A minibinder against the phenylalanine--tRNA ligase beta subunit

Target, from Salmonella enterica I: MVVRWCLNWNGISSQTVSCRRRGEISRFPANRRDIAVVVAENVPAADILSECKKVGVNQVVGVNLFDVYRGKGVAEGYKSLAISLILQDTNRTLEEEEIAATVAKCVEALKERFQASLRD

Starting binder, 94 residues: DRYERIFRRFFRRLRRLLRERFGIPIEGFRAYARSMFDRVADDGDFERTRNLARARFRIALDNTPGADLSPEAREEIFEIFMETLREFARELRQ

Modelled complex:
């Protein structure tokens, strides 16, 4: 029985150091939430990602830029950033309300600091 | 906004389909869907959009908790997504 790409993800030996570190890797579920925000062209995407990571400290463990889009639906002089947030706590399973609150905190920080607007 | 309403409808359909057939929690695919739907709405070259969609699909899937899927299931999901994109583009042009 072979689930090729899944066996190395779940069933490979715990001594695989690159897959798990001592005590710092949570055994509780990770949660992914995506947002899309529109910002002025001159705002560096790196600053947006850093703000999400800073505001989400202790719960946001990853922030990934998925796409930068300029086209229909985005006003000239602006760009849309599709961003993935990975949320996890090392000590417990995060509840949906907490996840939503953290994501909202990130969105509000982006609106305040960078004049970002949410695309849903 | 008509674009956003259509996007939400197609994304909800995709989410339901993937959850029912593969058990995938698709909340993490929204950025991927947003990115690809935006590009197919703007770009008349579906093959270029398809190539980009495939390149980014691995990233979207690898970052989705609970997505322990065979290569065959991954390919089926990708094709479902591409079909949804094609239908989305067609509706936008109406």
């Amino acid at each position: 029985m072979v689930v090729r790409w899944c066996l190395n993800w779940n069933g490979i030996s715990s001594q695989t150091v690159s897959c798990r570190r001592r005590g710092e890797i949570s055994r509780f579920p990770a949660n992914r939430r995506d947002i899309a925000v529109v910002v002025a062209e001159n705002v560096p995407a790196a600053d947006i990602l850093s703000e999400c990571k800073k505001v989400g400290v202790n719960q946001v463990v990853g922030v990934n830029l998925f796409d930068v889009y300029r086209g229909k639906g985005v006003a000239e002089g602006y760009k849309s950033l599709a961003i993935s947030l990975i949320l996890q706590d090392t000590n417990r399973t995060l509840e949906e309300e907490e996840i939503a609150a953290t994501v909202a905190k990130c969105v509000e920080a982006l609106k305040e600091r960078f004049q970002a607007s949410l695309r849903d | 906004d008509r674009y956003e309403r259509i996007f939400r409808r197609f994304f909800r359909r995709l989410r339901r389909l993937l959850r029912e057939r593969f058990g995938i929690p698709i909340e993490g695919f929204r950025a991927y869907a947003r990115s690809m739907f935006d590009r197919v709405a703007d770009d008349g070259d579906f093959e270029r959009t398809r190539n980009l969609a495939r390149a980014r699909f691995r990233i979207a899937l690898d970052n989705t908790p609970g997505a322990d899927l065979s290569p065959e299931a991954r390919e089926e999901i990708f094709e479902i997504f591409m079909e949804t994109l094609r239908e989305f583009a067609r509706e936008l042009r109406q």

The site lay mostly on the target's strands, including Asn31 to Ala36, Phe66 to Tyr69 and Ser80 to Ala82, bordered by loop residues such as Lys72, Arg119 and Asp120. It offered exposed aromatic rings among charged side chains. All structures here were computed, and every verdict rests on a predicted interface score, with no affinity measured.

The starting binder, the initial running best, could not be placed on the target with confidence, so its residues had no dependable contacts. The first candidate, p.Tyr32Phe, removed a hydroxyl from helix 2. It came out about level by the score and was set aside, its placement still uncertain.

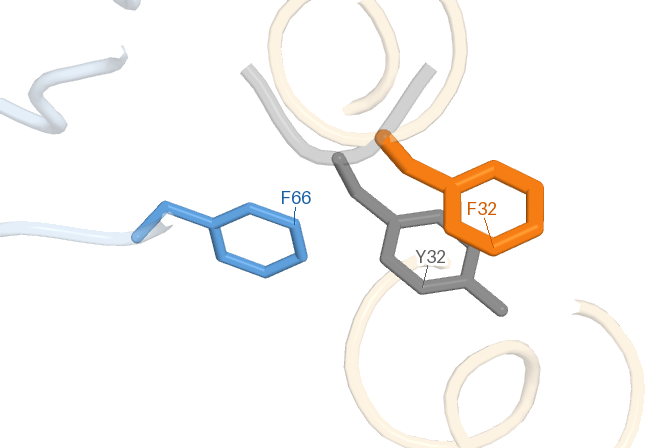
The p.Tyr32Phe swap near target Phe66, with the old side chain gray, the new one orange and target residues blue. The close-ups each come from a single predicted structure, whose polar contacts are dashed; some don't hold up in repeat predictions, and the text doesn't count them.

Next came p.Asp42Gln in helix 2, p.Arg56Asp and p.Ile59Ala in helix 3, and p.Arg74Phe in helix 4. This candidate was inferior by the score. With no reliable pose, there were no contacts to explain why.

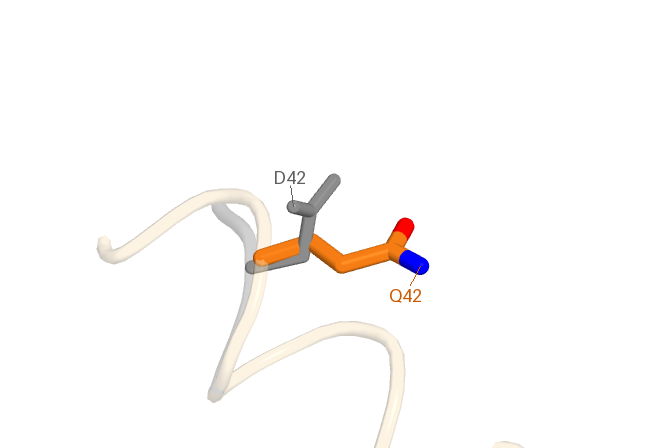
The p.Asp42Gln swap, with the old binder laid onto the new pose and no target residue close enough to draw.

On its own, p.Arg56Ile exchanged a charge in helix 3 for a branched hydrocarbon. The score was essentially unchanged, the binder remained unplaced, and the swap was not kept.

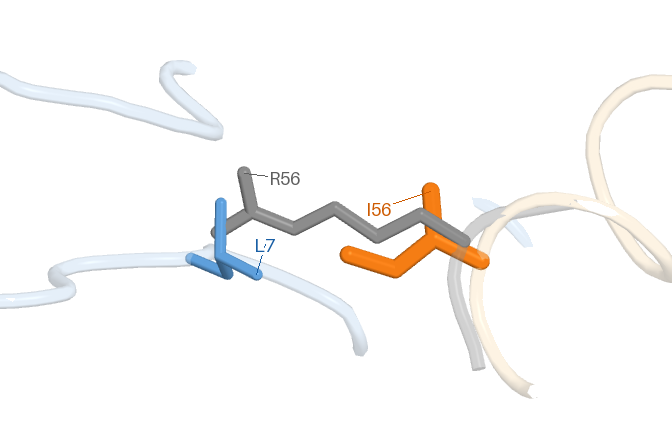
The p.Arg56Ile swap near target Leu7, with the old binder laid onto the new pose.

Two charged residues turned hydrophobic with p.Glu27Val, in a loop, and p.Arg39Leu, in helix 2. By the score the pair was inferior to the start, and again no trustworthy pose emerged.

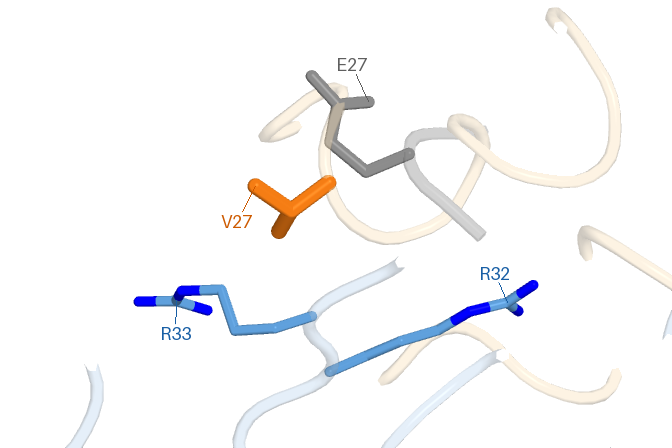
The p.Glu27Val swap with target Arg32 and Arg33.

Another candidate combined p.Asp38Tyr in helix 2, p.Arg56Thr and p.Ala60Val in helix 3, and p.Ala67Asp in a loop. It proved inferior by the score, with its position on the target unresolved and no single swap to blame.

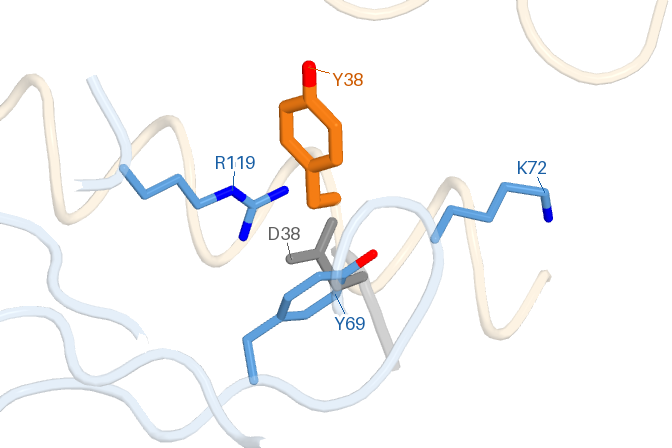
The p.Asp38Tyr swap with target Tyr69, Lys72 and Arg119.

Then p.Ser35His put a ring on helix 2, while p.Asp62Asn neutralized a charge on helix 3. This candidate was far superior by the score and became the running best. The binder now had a definite pose, in which His35 hydrogen-bonded to target Asp67 and Ser80 and lay against Asp67 to Tyr69 and Ser80 to Ala82. The backbone of binder Asn62 bonded to target Arg32. Histidine can both cover a surface and hydrogen-bond at its edges, making it the likelier anchor, although the swaps were not tested separately.

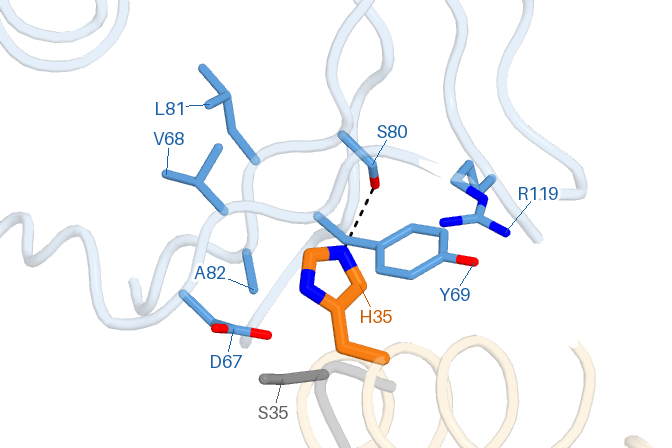
The p.Ser35His swap with target Asp67, Val68, Tyr69, Ser80, Leu81, Ala82 and Arg119.

The swap p.Asp68Gly changed a binder loop residue that had no persistent contact with the target. The result was inferior by the score. Gly68 made no lasting contact either, but elsewhere binder Arg34 left target Arg119 and binder Asp38 lost its backbone bond to target Tyr69, while binder Asn63 settled against target Arg32. A more flexible loop may have disturbed the fit from a distance.

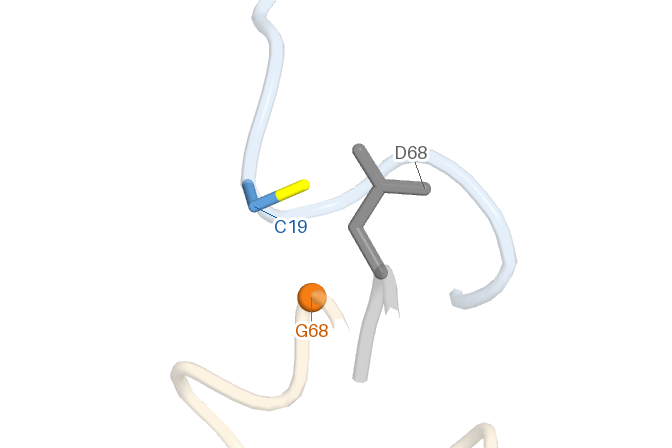
The p.Asp68Gly swap near target Cys19, with the old binder laid onto the new pose.

The next candidate carried p.Ile24Val, p.Tyr32Phe, p.Ala60Leu and p.Arg74Lys. Binder Tyr32 had rested on target Phe66, Ala60 had only grazed target Arg32, and Ile24 and Arg74 had no regular partners. Superior by the score, it took over as the running best. Binder Phe32 stayed on Phe66 and added a backbone bond to target Asp34, and Leu60 reached both Arg32 and Phe66. Val24 and Lys74 stayed out of contact. Fuller hydrophobic cover of Phe66 was a plausible reason, though the credit belonged to the group.

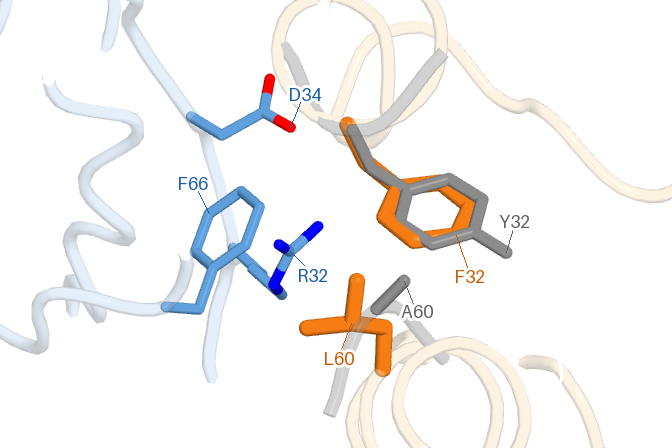
The p.Tyr32Phe and p.Ala60Leu swaps with target Arg32, Asp34 and Phe66.

Binder Arg56 now formed a salt bridge with target Asp67 and a hydrogen bond to the backbone of target Phe66, and p.Arg56Val replaced it with a short nonpolar side chain. That was far inferior by the score, and the pose became unreliable. Valine could make neither polar bond and may have been too short to offer packing in return.

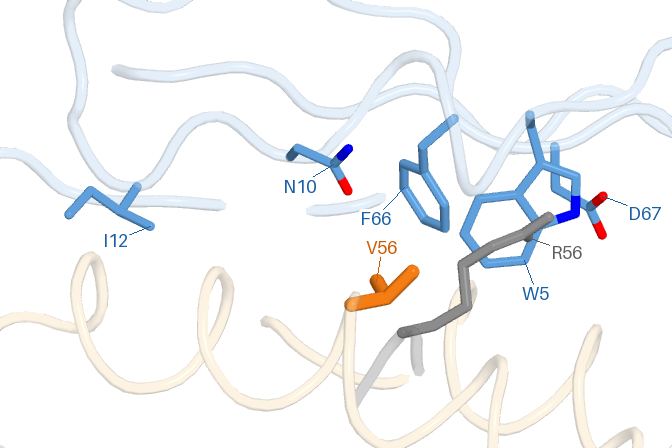
The p.Arg56Val swap with target Trp5, Asn10, Ile12, Phe66 and Asp67.

The swaps p.Gly28Lys, p.His35Glu, p.Arg56Ile and p.Asn63Asp came together. Binder Gly28 had bonded through its backbone to target Arg32, which Asn63 brushed, while His35 and Arg56 both engaged target Asp67 and its neighbors. By the score this candidate was far inferior, and it could no longer be placed with confidence. A glutamate beside Asp67 would be expected to repel it, but the other swaps could also have contributed.

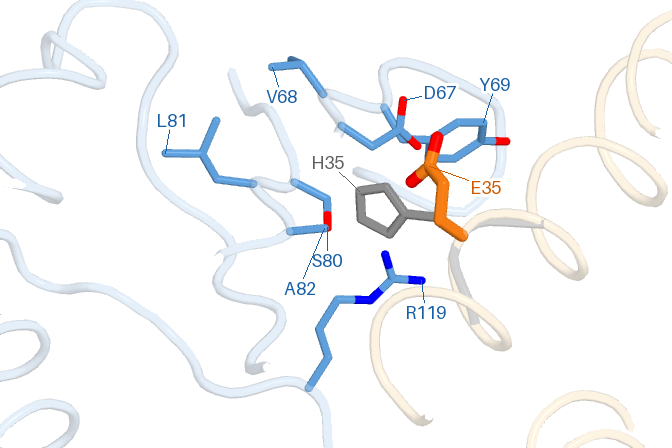
The p.His35Glu swap, laid onto the earlier design's pose, with target Asp67 to Tyr69, Ser80 to Ala82 and Arg119.

With p.Asn63Gln, the helix 3 residue that only brushed target Arg32 grew by one methylene. The candidate was superior by the score and was carried forward. Gln63 lay against target Arg32 and Ile86, so the added length probably let it reach a surface that asparagine had fallen short of.

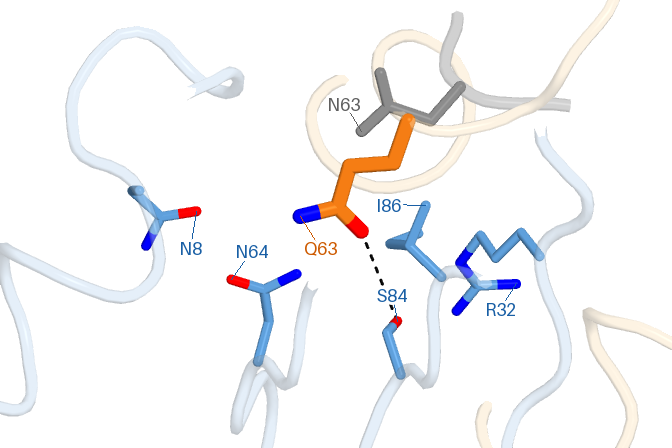
The p.Asn63Gln swap with target Asn8, Arg32, Asn64, Ser84 and Ile86.

Next, p.Ala31Val enlarged a helix 2 residue that sat on target Asp34, Ile35 and Ala36 and bonded to Asp34 through its backbone. The score ranked it inferior. Val31 additionally touched target Phe66 and Ala82, but binder residues 30, 31 and 32 all lost their backbone bonds to Asp34. Binder Arg30 traded a bond to the backbone of target Asp120 for a salt bridge with it, and binder Asp38 and Asp42 gained contacts with target Tyr69 and Gly71, respectively. The branched side chain seemed to prop the start of the helix off the strand, at a cost these gains did not cover.

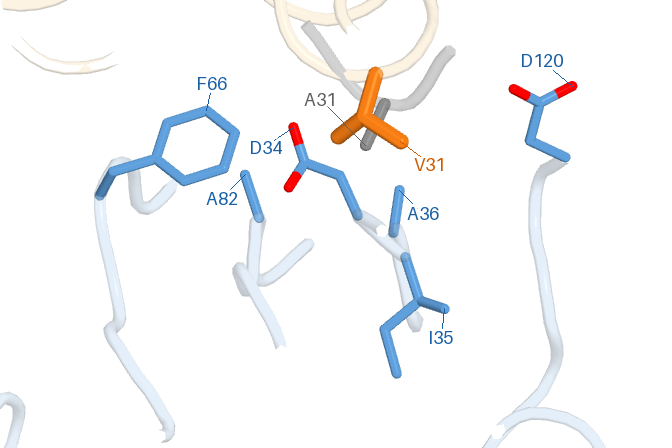
The p.Ala31Val swap with target Asp34, Ile35, Ala36, Phe66, Ala82 and Asp120.

A broader candidate brought p.Glu4Tyr, p.Gly28Ile, p.Asp38Tyr and p.Asp42Glu. Binder Glu4 had no stable contact, and Gly28 had its backbone bond to target Arg32. Asp38 lay on target Tyr69 and paired with Arg119, while Asp42 hydrogen-bonded to target Tyr69 and the backbone of Lys72. The set was far inferior by the score. Tyr38 stayed on Tyr69 but could form no salt bridge, and Glu42 kept the Tyr69 bond but lost the one to Lys72. Binder Phe32 and Pro65 lost contacts with target Asp34 and Asn31, respectively. These losses likely outweighed the new contacts of binder Ile28 with Arg32, Tyr3 with Lys72 and, faintly, Tyr4 with Asp120.

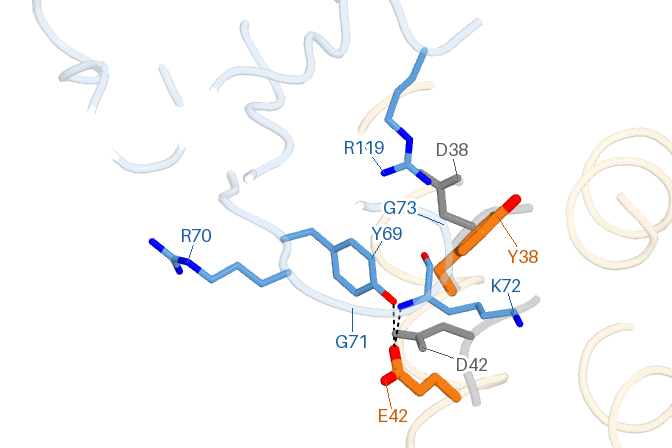
The p.Asp42Glu and p.Asp38Tyr swaps with target Tyr69 to Gly73 and Arg119.

The swap p.Arg56Ile was then made alone in the running best, where the arginine still paired with target Asp67 and bonded to the Phe66 backbone. It was superior by the score and was kept. Ile56 packed against both residues, and binder Phe29 and Thr64 picked up contacts with target Arg32. The salt bridge was evidently dispensable here. Isoleucine may have had the reach that valine lacked, though valine was tried before Gln63 was present. The same swap had made no difference in the starting binder, perhaps because there was no settled interface to improve.

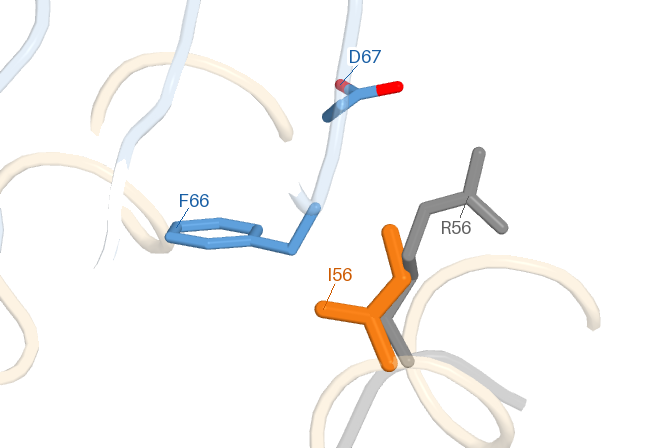
The p.Arg56Ile swap with target Phe66 and Asp67.

With p.Ile56Phe, an aromatic ring replaced the side chain resting on target Phe66 and Asp67. The score judged this far inferior. The pose shifted, Phe56 hardly met Phe66, and binder Phe29 and Thr64 let go of target Arg32. The rigid ring was probably a poor fit for a space that had accepted isoleucine and flexible arginine.

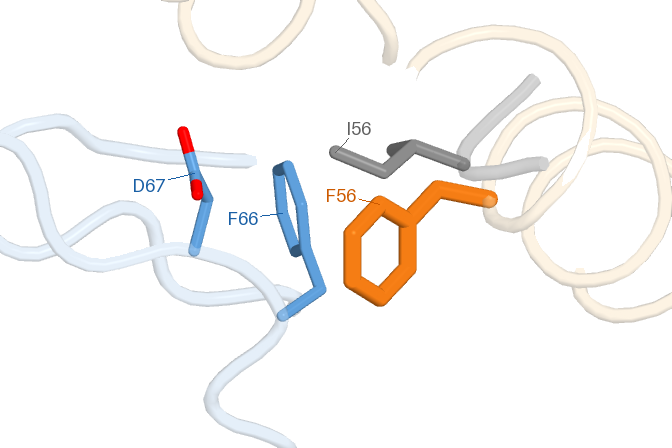
The p.Ile56Phe swap with target Phe66 and Asp67.

The swap p.Ala31Val returned, now alongside Ile56, with the alanine seated on target Asp34 to Ala36 as before. Once more it was inferior by the score. Val31 added contacts with target Phe66, Ala82 and Asp120, yet binder residues 30 to 32 again lost their backbone bonds to Asp34, and binder Phe29 left target Arg32. The repetition suggested that close approach mattered more here than extra contact.

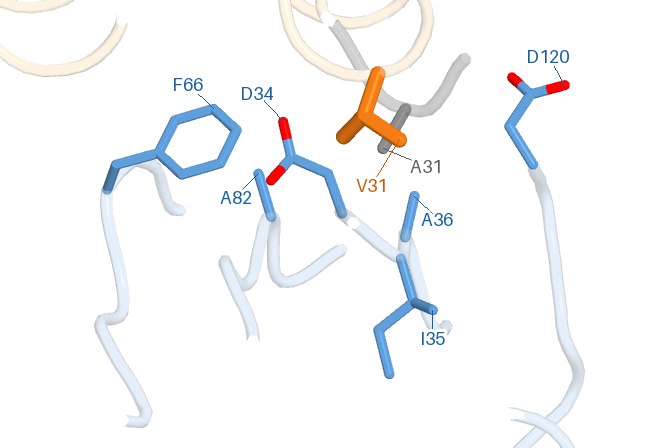
The p.Ala31Val swap with target Asp34 to Ala36, Phe66, Ala82 and Asp120.

Another candidate joined p.Gly28Ala, p.Arg34Phe, p.His35Gln and p.Ile56Arg. Binder Gly28 had bonded to target Arg32, Arg34 had lain against target Arg119 despite their like charges, His35 had bonded to target Asp67 and Ser80, and Ile56 had rested on target Phe66 and Asp67. It was far inferior by the score and had no dependable pose. Arginine at 56 had supported a pose before, so suspicion fell on the other swaps, especially the loss of the histidine ring, though none was isolated.

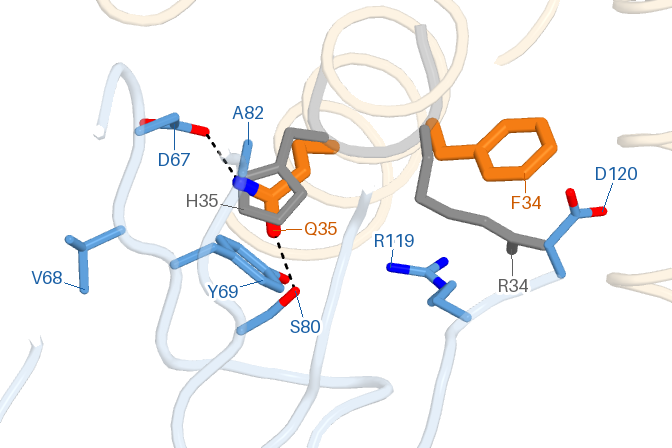
The p.His35Gln and p.Arg34Phe swaps with target Asp67 to Tyr69, Ser80, Ala82, Arg119 and Asp120.

The best design overall, far superior to the start by the score and with a confidently predicted interface, carried p.Ile24Val, p.Tyr32Phe, p.Ser35His, p.Arg56Ile, p.Ala60Leu, p.Asp62Asn, p.Asn63Gln and p.Arg74Lys.

Its sequence: DRYERIFRRFFRRLRRLLRERFGVPIEGFRAFARHMFDRVADDGDFERTRNLARAIFRILLNQTPGADLSPEAKEEIFEIFMETLREFARELRQ

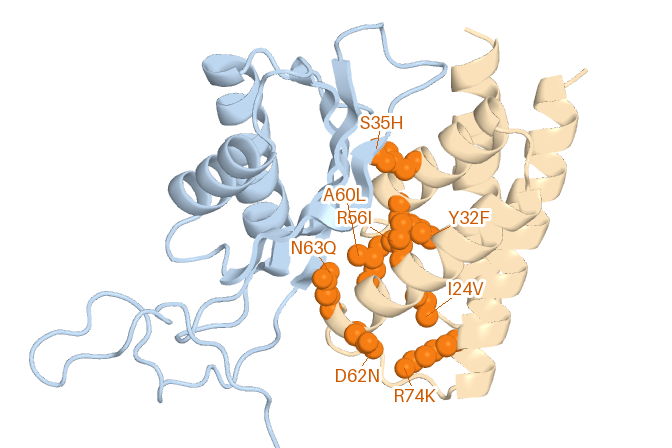
The whole final complex, with the target pale blue, the binder pale orange and side chains that differ from the start as orange spheres.

The predictions favored a binder that laid helix 2 close against the target's strands. That meant a small alanine at 31, with the backbone of residues 30 to 32 bonded to target Asp34, and histidine at 35 bridging target Asp67 and Ser80. Further along, binder Asp38 paired with target Arg119, Arg39 with target Asp67, and Asp42 bonded to target Tyr69 and Lys72, although none of these was changed alone.

Around target Phe66, the predictions favored nonpolar cover from binder Phe32, Leu60 and a medium-sized Ile56. At 63 they preferred the longer amide of glutamine, which in the final model bonded to target Ser84, while binder residues 28, 29, 60 and 64 gathered around target Arg32. They disfavored valine at 31, valine or phenylalanine at 56 and glycine at 68, and, less conclusively, combinations that gave up His35 or the aspartates at 38 and 42.